# Side-chain replacements in a minibinder against a pectinesterase inhibitor domain protein

Target, a pectinesterase inhibitor domain-containing protein from Fagales: MAFKHYNFFSLVFLATTTILLAGHSHGRAIVMDPNDLCKNADNKQFCQAIVSNLTDPHDAMVSAIHKLVYASKNAKKLALKEGNSEEIDVCIENFEESIDNLKSGLDGLEGHDLPTLNINLSAALTNYVTCDDAFSESGKTNPLAETDAFLEEMASNCLYLSTIIH

Starting minibinder, 68 residues: MRELDSFEKFVLNIILNMLKVNGVSDEEVKKVRDYFVNKSSQKVIEIFFDGDDDEEVIKKILELVDKA

Here is the predicted structure of the unmutated complex.
């Protein structure tokens, strides 16, 4: 379930489209914001929380990667509090791997190697999904499900930001 | 009391879980939730997303809500 709590995207799209059209009555400023790095993001509020006031795509990407590293460290701390199980061990390993992947992506960005950036951002996203899958495959409720959803959303926004560099 | 949107509800739960796992008392967790809902979600979100370390983030959030 992508945006998994909103299986009626057609209704959401219709309401969103109506709001954009109605913005014509007041919304000249909306059309005139060329510095909104998040204007084409699927989850604009989430993207804006990550980007804050930054207007340079490169700086925003660096900041977003650092924020995702911090969020992954927080997720590892939460996982350690859940005690020992095979599924929790998978999550801890994958949160550690995600941090390493994000650092490699940052190195790729510094070297102007966008394929390396994208591969490592995608690998980090896969790491978070792997934690959730460990519980799903065991038929167990994931105590980190909300944490994984948050990390996946952050990683998706990092991937979006990588598309607007250059 | 205004209704939080889906994003705000989601981020609030993440923040409150981080506070709880770091041993913040139920009373202080409630103060953060009340501030988020009734005063400013944006200020709390900004502190959380700009942080590098749980201790620093928690200190800033609690300082913010205790002033209110």
């Amino acid at each position: 379930m992508a945006f998994k709590h909103y299986n009626f995207f057609s209704l959401v799209f219709l309401a969103t489209t109506t709001i954009l059209l109605a913005g014509h009555s007041h919304g000249r400023a909306i059309v005139m914001d060329p510095n909104d790095l998040c204007k084409n993001a699927d989850n604009k509020q989430f993207c804006q929380a990550i980007v804050s006031n930054l207007t340079d795509p490169h700086d925003a990407m660096v900041s977003a990667i650092h924020k995702l590293v911090y969020a992954s460290k927080n997720a590892k701390k939460l996982a350690l509090k859940e005690g020992n199980s095979e599924e929790i061990d998978v999550c801890i390993e994958n949160f550690e791997e995600s941090i390493d992947n994000l650092k490699s992506g940052l190195d790729g960005l510094e070297g102007h190697d966008l394929p390396t950036l994208n591969i490592n951002l995608s690998a980090a996203l896969t790491n978070y999904v792997t934690c959730d899958d460990a519980f799903s495959e065991s038929g167990k409720t994931n105590p980190l499900a909300e944490t994984d959803a948050f990390l996946e959303e952050m990683a998706s926004n990092c991937l979006y930001l990588s598309t607007i560099i250059h | 009391m205004r209704e939080l949107d889906s994003f705000e509800k989601f981020v609030l739960n993440i923040i409150l879980n981080m506070l709880k796992v770091n041993g913040v008392s139920d009373e202080e967790v409630k103060k953060v939730r009340d501030y988020f809902v009734n005063k400013s979600s944006q200020k709390v979100i900004e502190i959380f997303f700009d942080g590098d370390d749980d201790e620093e983030v928690i200190k800033k959030i609690l300082e913010l809500v205790d002033k209110a």

The site lay across target helices, with a hydrophobic patch around Phe46, Ala49, Ile50, Phe150 and Met154 and polar groups from Gln45, Tyr70, Asn74, Lys77 and Glu146. Every structure here was computed, and every outcome reflects a model's scoring of the predicted interface rather than a measurement. Each replacement was made in the best design so far, called the template.

## The central positions and the N-terminal loop

Trial 1 changed isoleucine 14 to phenylalanine in binder helix 1, and predicted affinity rose. The isoleucine had rested against target Glu146 and Phe150, whereas the ring kept Phe150 and reached Ala71 and Asn74. A larger, flat side chain probably bridged these target helices better. Phe14 was carried forward.

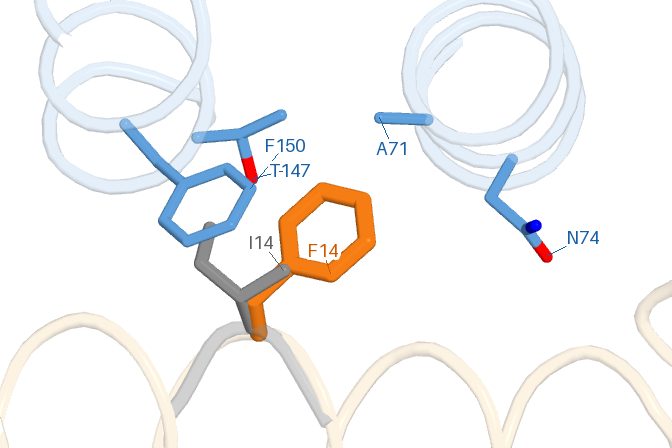
Isoleucine 14 (gray) to phenylalanine (orange) among target Ala71, Asn74, Thr147 and Phe150 (blue), with the old binder laid onto the new pose. These views use one predicted model apiece and draw its polar contacts as dashes; the text counts only contacts that most of the models share.

Trial 2, phenylalanine 48 to glutamine in binder helix 3, scored far below the template. Phe48 had lain against target Tyr70 and Phe150. The variant could not be placed reliably on the target, so its contacts were unknown, though a flexible amide seemed a poor substitute for a ring beside two aromatic residues.

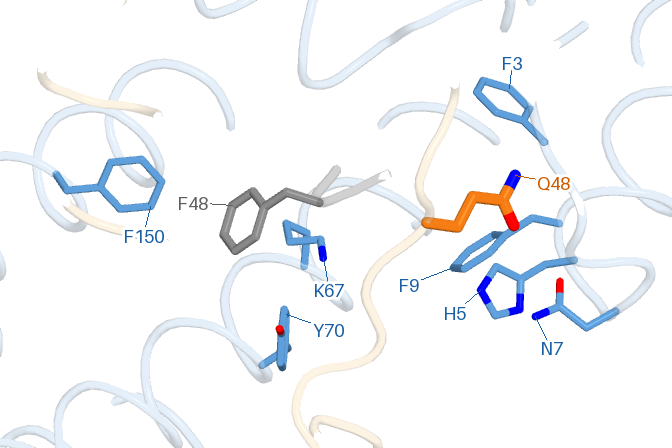
Phenylalanine 48 to glutamine, laid onto the earlier pose, near target Lys67, Tyr70 and Phe150.

In trial 3, aspartate 5 to lysine in the binder's N-terminal loop was predicted to impair binding. The aspartate had formed a hydrogen bond with target Gln45, which the lysine only grazed. The long, positive side chain was probably ill suited to a bond made at short reach.

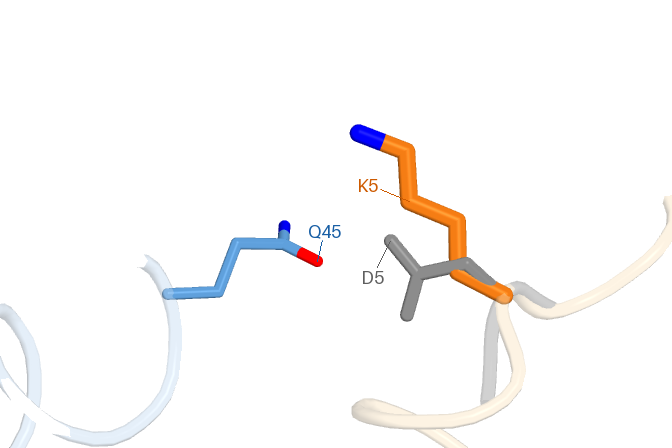
Aspartate 5 to lysine beside target Gln45.

Trial 4 took binder phenylalanine 48 to leucine, and predicted binding was much weaker. Leucine lost the packing against target Phe150 and scarcely reached Tyr70. Hydrophobic character alone was apparently insufficient without the ring's length and broad face.

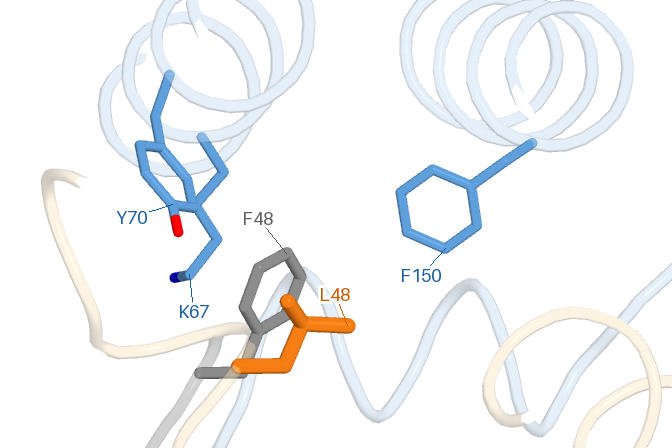
Phenylalanine 48 to leucine, with target Lys67, Tyr70 and Phe150.

Trial 5, phenylalanine 48 to tyrosine, was far superior by the score. The ring stayed against target Tyr70 and exchanged its contact with Phe150 for packing and a hydrogen bond with Asn74. Binder Val11 and Phe49 now covered target Phe150, while binder Met18 and Asn22 lost their contacts with target Asn74. Keeping the ring while adding a polar partner for that amide likely explained the gain. Tyr48 entered the template.

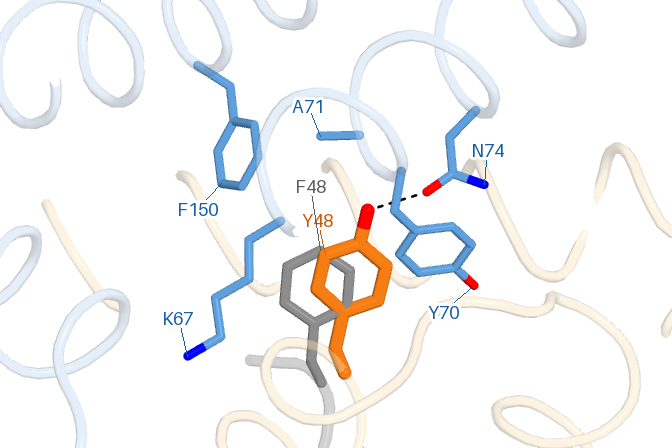
Phenylalanine 48 to tyrosine among target Lys67, Tyr70, Ala71, Asn74 and Phe150.

## Helix 1 and the flanking loops

With phenylalanine 7 to isoleucine in binder helix 1, trial 6, predicted affinity fell. The ring had covered target Gln45, Phe46 and Ala49, while isoleucine met Asn43, Phe46 and Glu153. Binder Asp5 also lost its hydrogen bond, and binder Phe10 came away from target Phe46, suggesting that the ring helped seat this whole end of the helix.

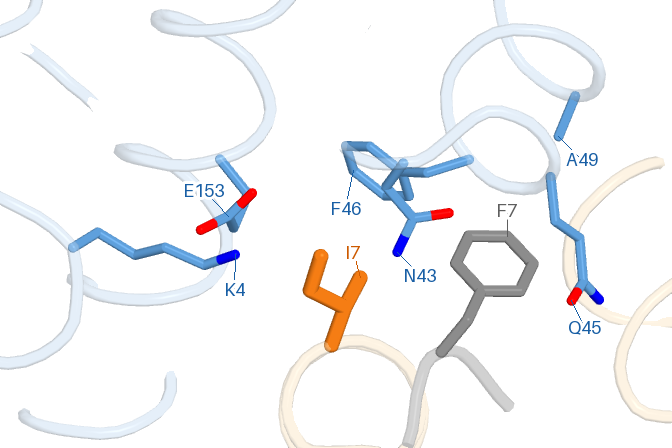
Phenylalanine 7 to isoleucine near target Asn43, Gln45, Phe46, Ala49 and Glu153.

Trial 7 changed aspartate 53 to leucine in the loop before binder helix 4 and was far inferior by the score. Neither residue made much contact: aspartate brushed target Tyr70, and leucine brushed Asn74 and Lys77. The binder shifted, however, rearranging contacts as far away as its Phe7 and Phe10. The aspartate may have supported the loop's shape, a common role for this residue.

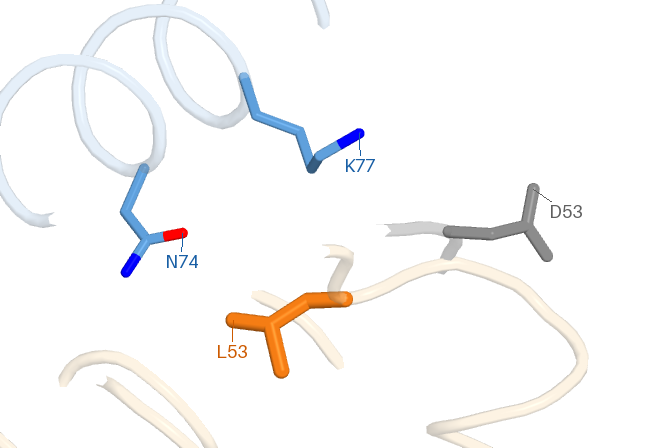
Aspartate 53 to leucine by target Asn74 and Lys77, with the old binder laid onto the new pose.

In trial 8, asparagine 17 to tyrosine in binder helix 1, predicted affinity fell sharply. Tyrosine kept the contact with target Leu78 and added a hydrogen bond to Glu82. Meanwhile binder Val11 lost target Phe150, and binder Phe14 lost target Ala71. Accommodating the bulky ring may have cost more in central packing than the new bond returned.

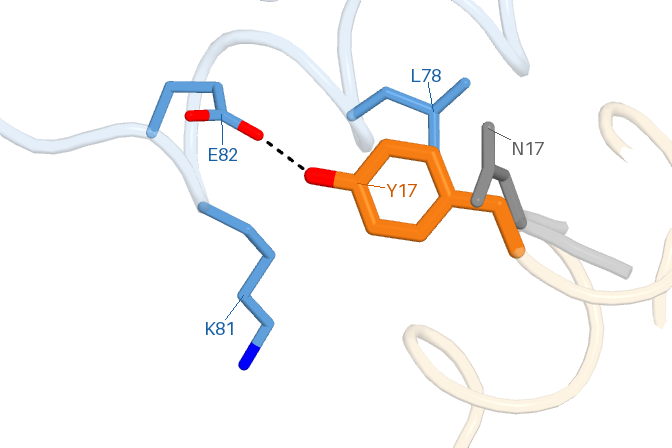
Asparagine 17 to tyrosine, with target Leu78, Lys81 and Glu82.

Trial 9, asparagine 22 to glutamine in the same helix, scored below the template. The hydrogen bond to target Lys77 gave way to a marginal contact. The extra methylene probably carried the amide out of bonding position.

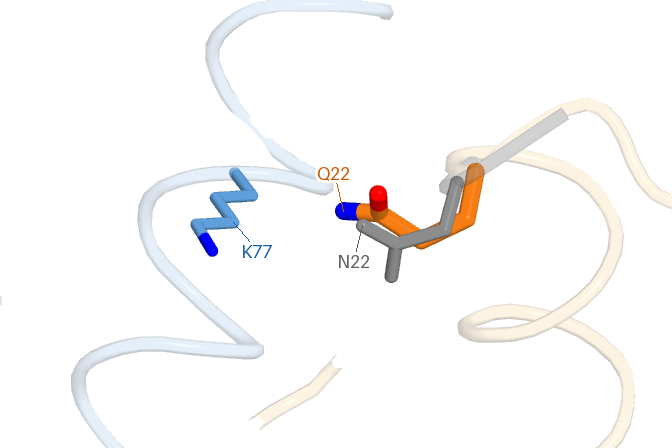
Asparagine 22 to glutamine beside target Lys77.

Trial 10 changed binder asparagine 13 to tyrosine, and predicted binding was weaker. Asparagine had donated a hydrogen bond to target Glu146, whereas tyrosine simply lay against it. An aromatic ring was plausibly a poor neighbour for this carboxylate.

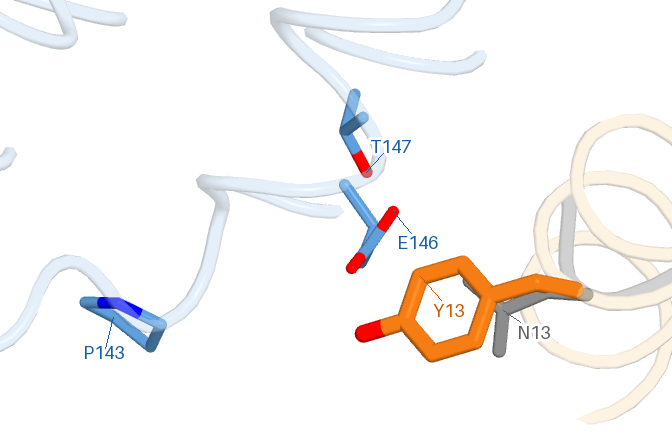
Asparagine 13 to tyrosine near target Pro143, Glu146 and Thr147.

Aspartate 52 to leucine, in the binder loop after helix 3, left the score about level in trial 11. Aspartate had hardly touched target Tyr70. Leucine packed against target His66 and Lys67, and the backbone of binder Phe49 gained a hydrogen bond to that lysine. Packing lost at binder Phe7, Val11 and Tyr48 may have offset these additions. The template kept Asp52.

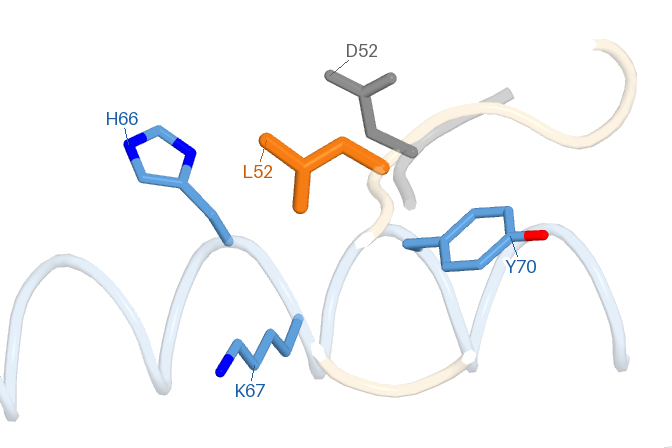
Aspartate 52 to leucine, with target His66, Lys67 and Tyr70.

In trial 12, binder aspartate 5 to asparagine, predicted affinity was essentially unchanged. The neutral amide preserved the hydrogen bond to target Gln45, suggesting that a negative charge was unnecessary there.

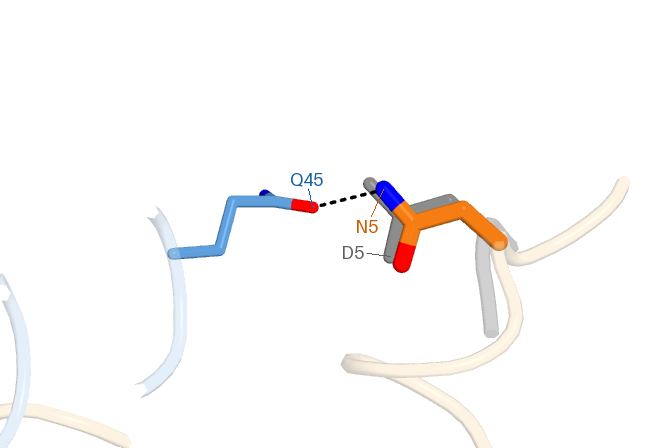
Aspartate 5 to asparagine beside target Gln45.

Trial 13, aspartate 5 to serine, scored on a par with the template. The small hydroxyl also bonded to target Gln45. Taken with the lysine and asparagine variants, this pointed to a preference for a short hydrogen-bonding side chain. Binder Asp5 stayed in place.

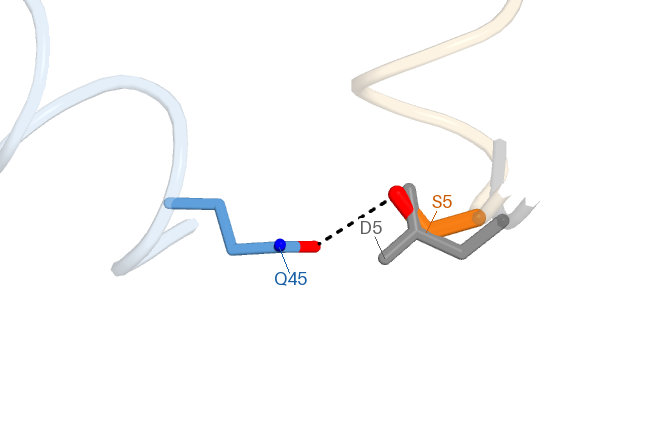
Aspartate 5 to serine beside target Gln45.

## The hydrophobic patch

Trial 14 changed phenylalanine 10 to leucine in binder helix 1 and was predicted to improve binding. The ring had contacted target Phe46 and Ala149. Leucine retained both and added Glu146 and Phe150, so the smaller, branched side chain seemed to fit more closely against that target helix. Leu10 was carried forward.

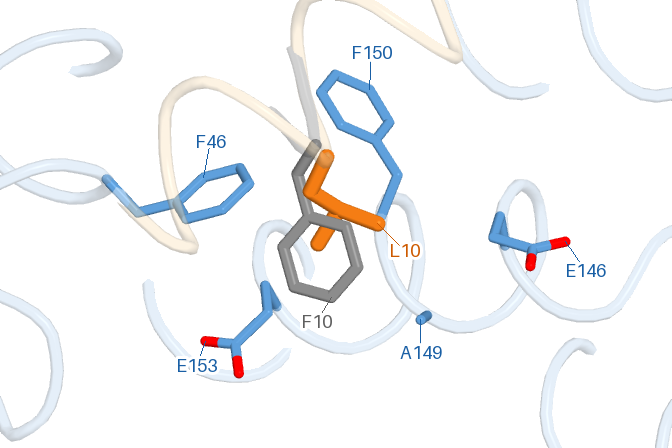
Phenylalanine 10 to leucine among target Phe46, Glu146, Ala149, Phe150 and Glu153.

In trial 15, isoleucine 45 to valine in binder helix 3 made little difference to the score. Both residues only skimmed target Ala49, which may explain why shortening the side chain was tolerated, even though binder Leu10 lost its contact with target Phe150. The template retained Ile45.

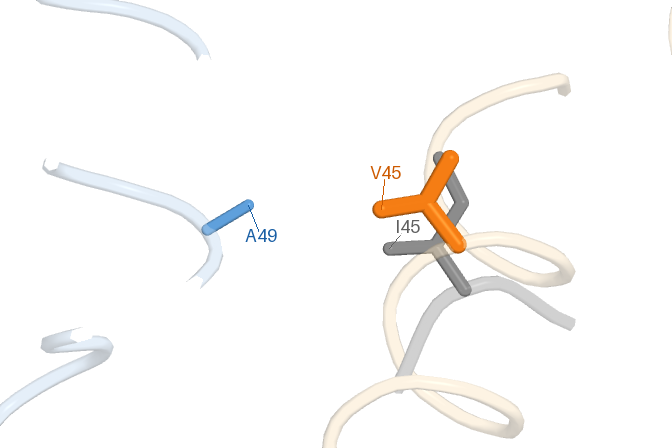
Isoleucine 45 to valine near target Ala49.

Trial 16, binder phenylalanine 14 to arginine, was predicted to impair binding severely. Arginine still reached target Asn74 and Phe150 but gave up Ala71 and Thr147, and binder Val11 and Tyr48 each lost some packing. Placing a charge in this largely nonpolar space was probably costly, as was losing the ring's shape.

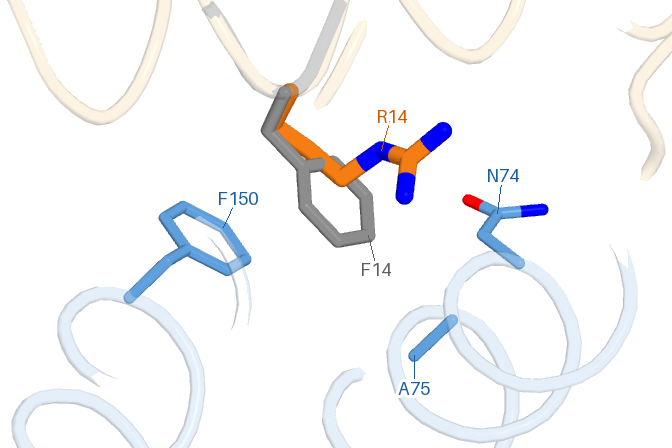
Phenylalanine 14 to arginine by target Asn74, Ala75 and Phe150, with the old binder laid onto the new pose.

## The charged rim

Trial 17 changed binder asparagine 22 to glutamine, now in the template containing Leu10, and predicted affinity held about steady. As in trial 9, the hydrogen bond to target Lys77 was lost, and this time binder Leu10 also parted from target Phe150. The contacts did not explain why the replacement was better tolerated here. Asn22 was kept.

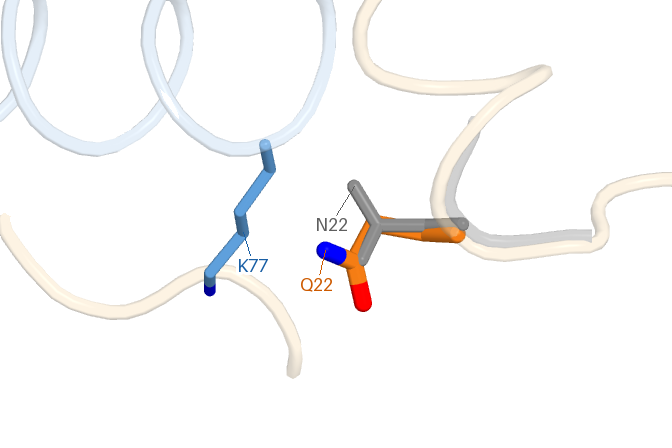
Asparagine 22 to glutamine, with target Lys77.

Trial 18, binder asparagine 13 to leucine, scored much like the template. By this stage Asn13 lay against target Glu146 without a hydrogen bond, and leucine did the same. Tyrosine's earlier penalty might therefore have reflected its bulk, although the templates differed. The leucine was not adopted.

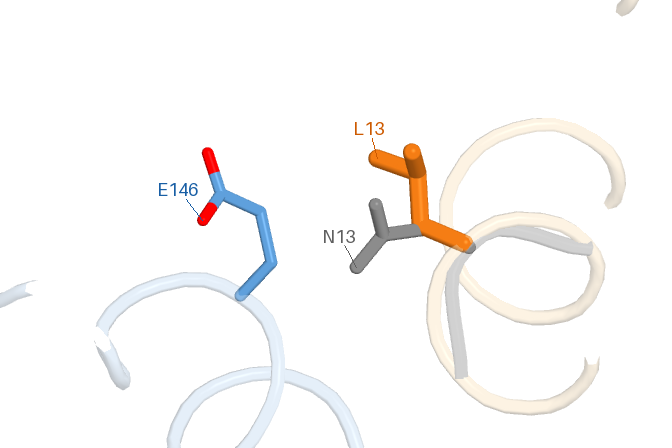
Asparagine 13 to leucine beside target Glu146.

In trial 19, valine 21 to tryptophan in binder helix 1 was inferior by the score. Valine had nestled against target Lys77, Leu78 and Lys81. The indole kept these contacts and extended to Asn74, but binder Asn22 lost its hydrogen bond to target Lys77. Since trial 17 had tolerated that loss, crowding by the large ring may also have contributed.

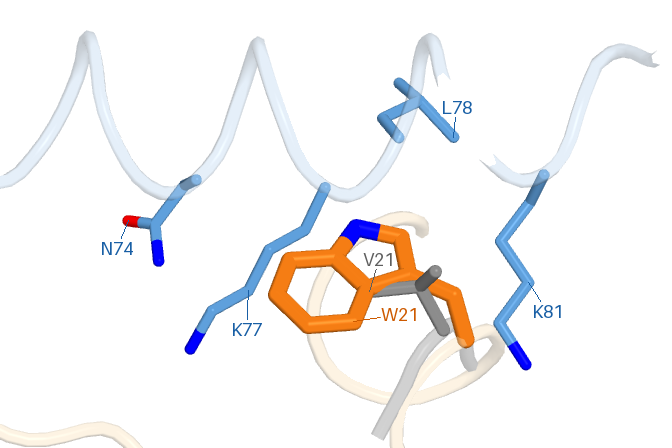
Valine 21 to tryptophan among target Asn74, Lys77, Leu78 and Lys81.

## The whole interface

The best design combined isoleucine 14 to phenylalanine, phenylalanine 48 to tyrosine and phenylalanine 10 to leucine. It scored far above the start, and its interface was predicted with confidence.

Final sequence: MRELDSFEKLVLNFILNMLKVNGVSDEEVKKVRDYFVNKSSQKVIEIYFDGDDDEEVIKKILELVDKA

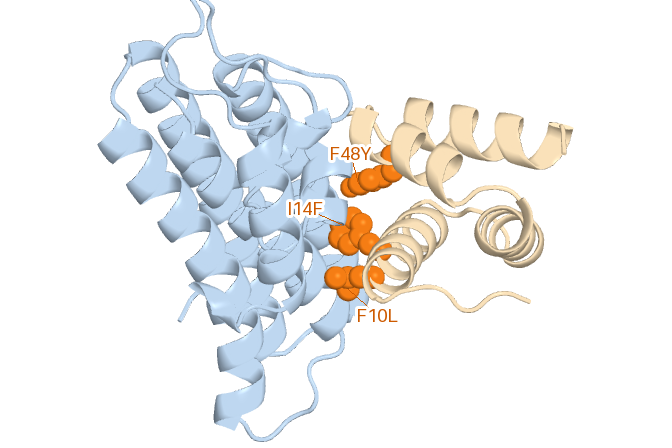
The final complex, with the target in pale blue, the binder in pale orange and the side chains that differ from the start as orange spheres.

The predictions favored a binder that covered target Phe46 and Phe150 with hydrophobic side chains and extended aromatic rings toward Tyr70, Ala71 and Asn74. On the binder, this meant phenylalanine at positions 7 and 14, leucine at 10, and tyrosine at 48, which offered both a ring and a hydrogen bond. Binder Val11 and Phe49 added packing, and binder Asp54 made hydrogen bonds to target Tyr70 and Asn74 and a salt bridge to Lys77, although none of these binder positions was varied.

Around that core, the predictions favored modest side chains on the binder: a short hydrogen-bonding residue at 5, asparagine at 17, valine at 21 and aspartate at 53, with a less consistent preference for asparagine at 22. They disfavored arginine at 14, lysine at 5, loss of the ring at 7 or 48, leucine at 53, and bulky aromatics at 13, 17 and 21, even where those made new contacts.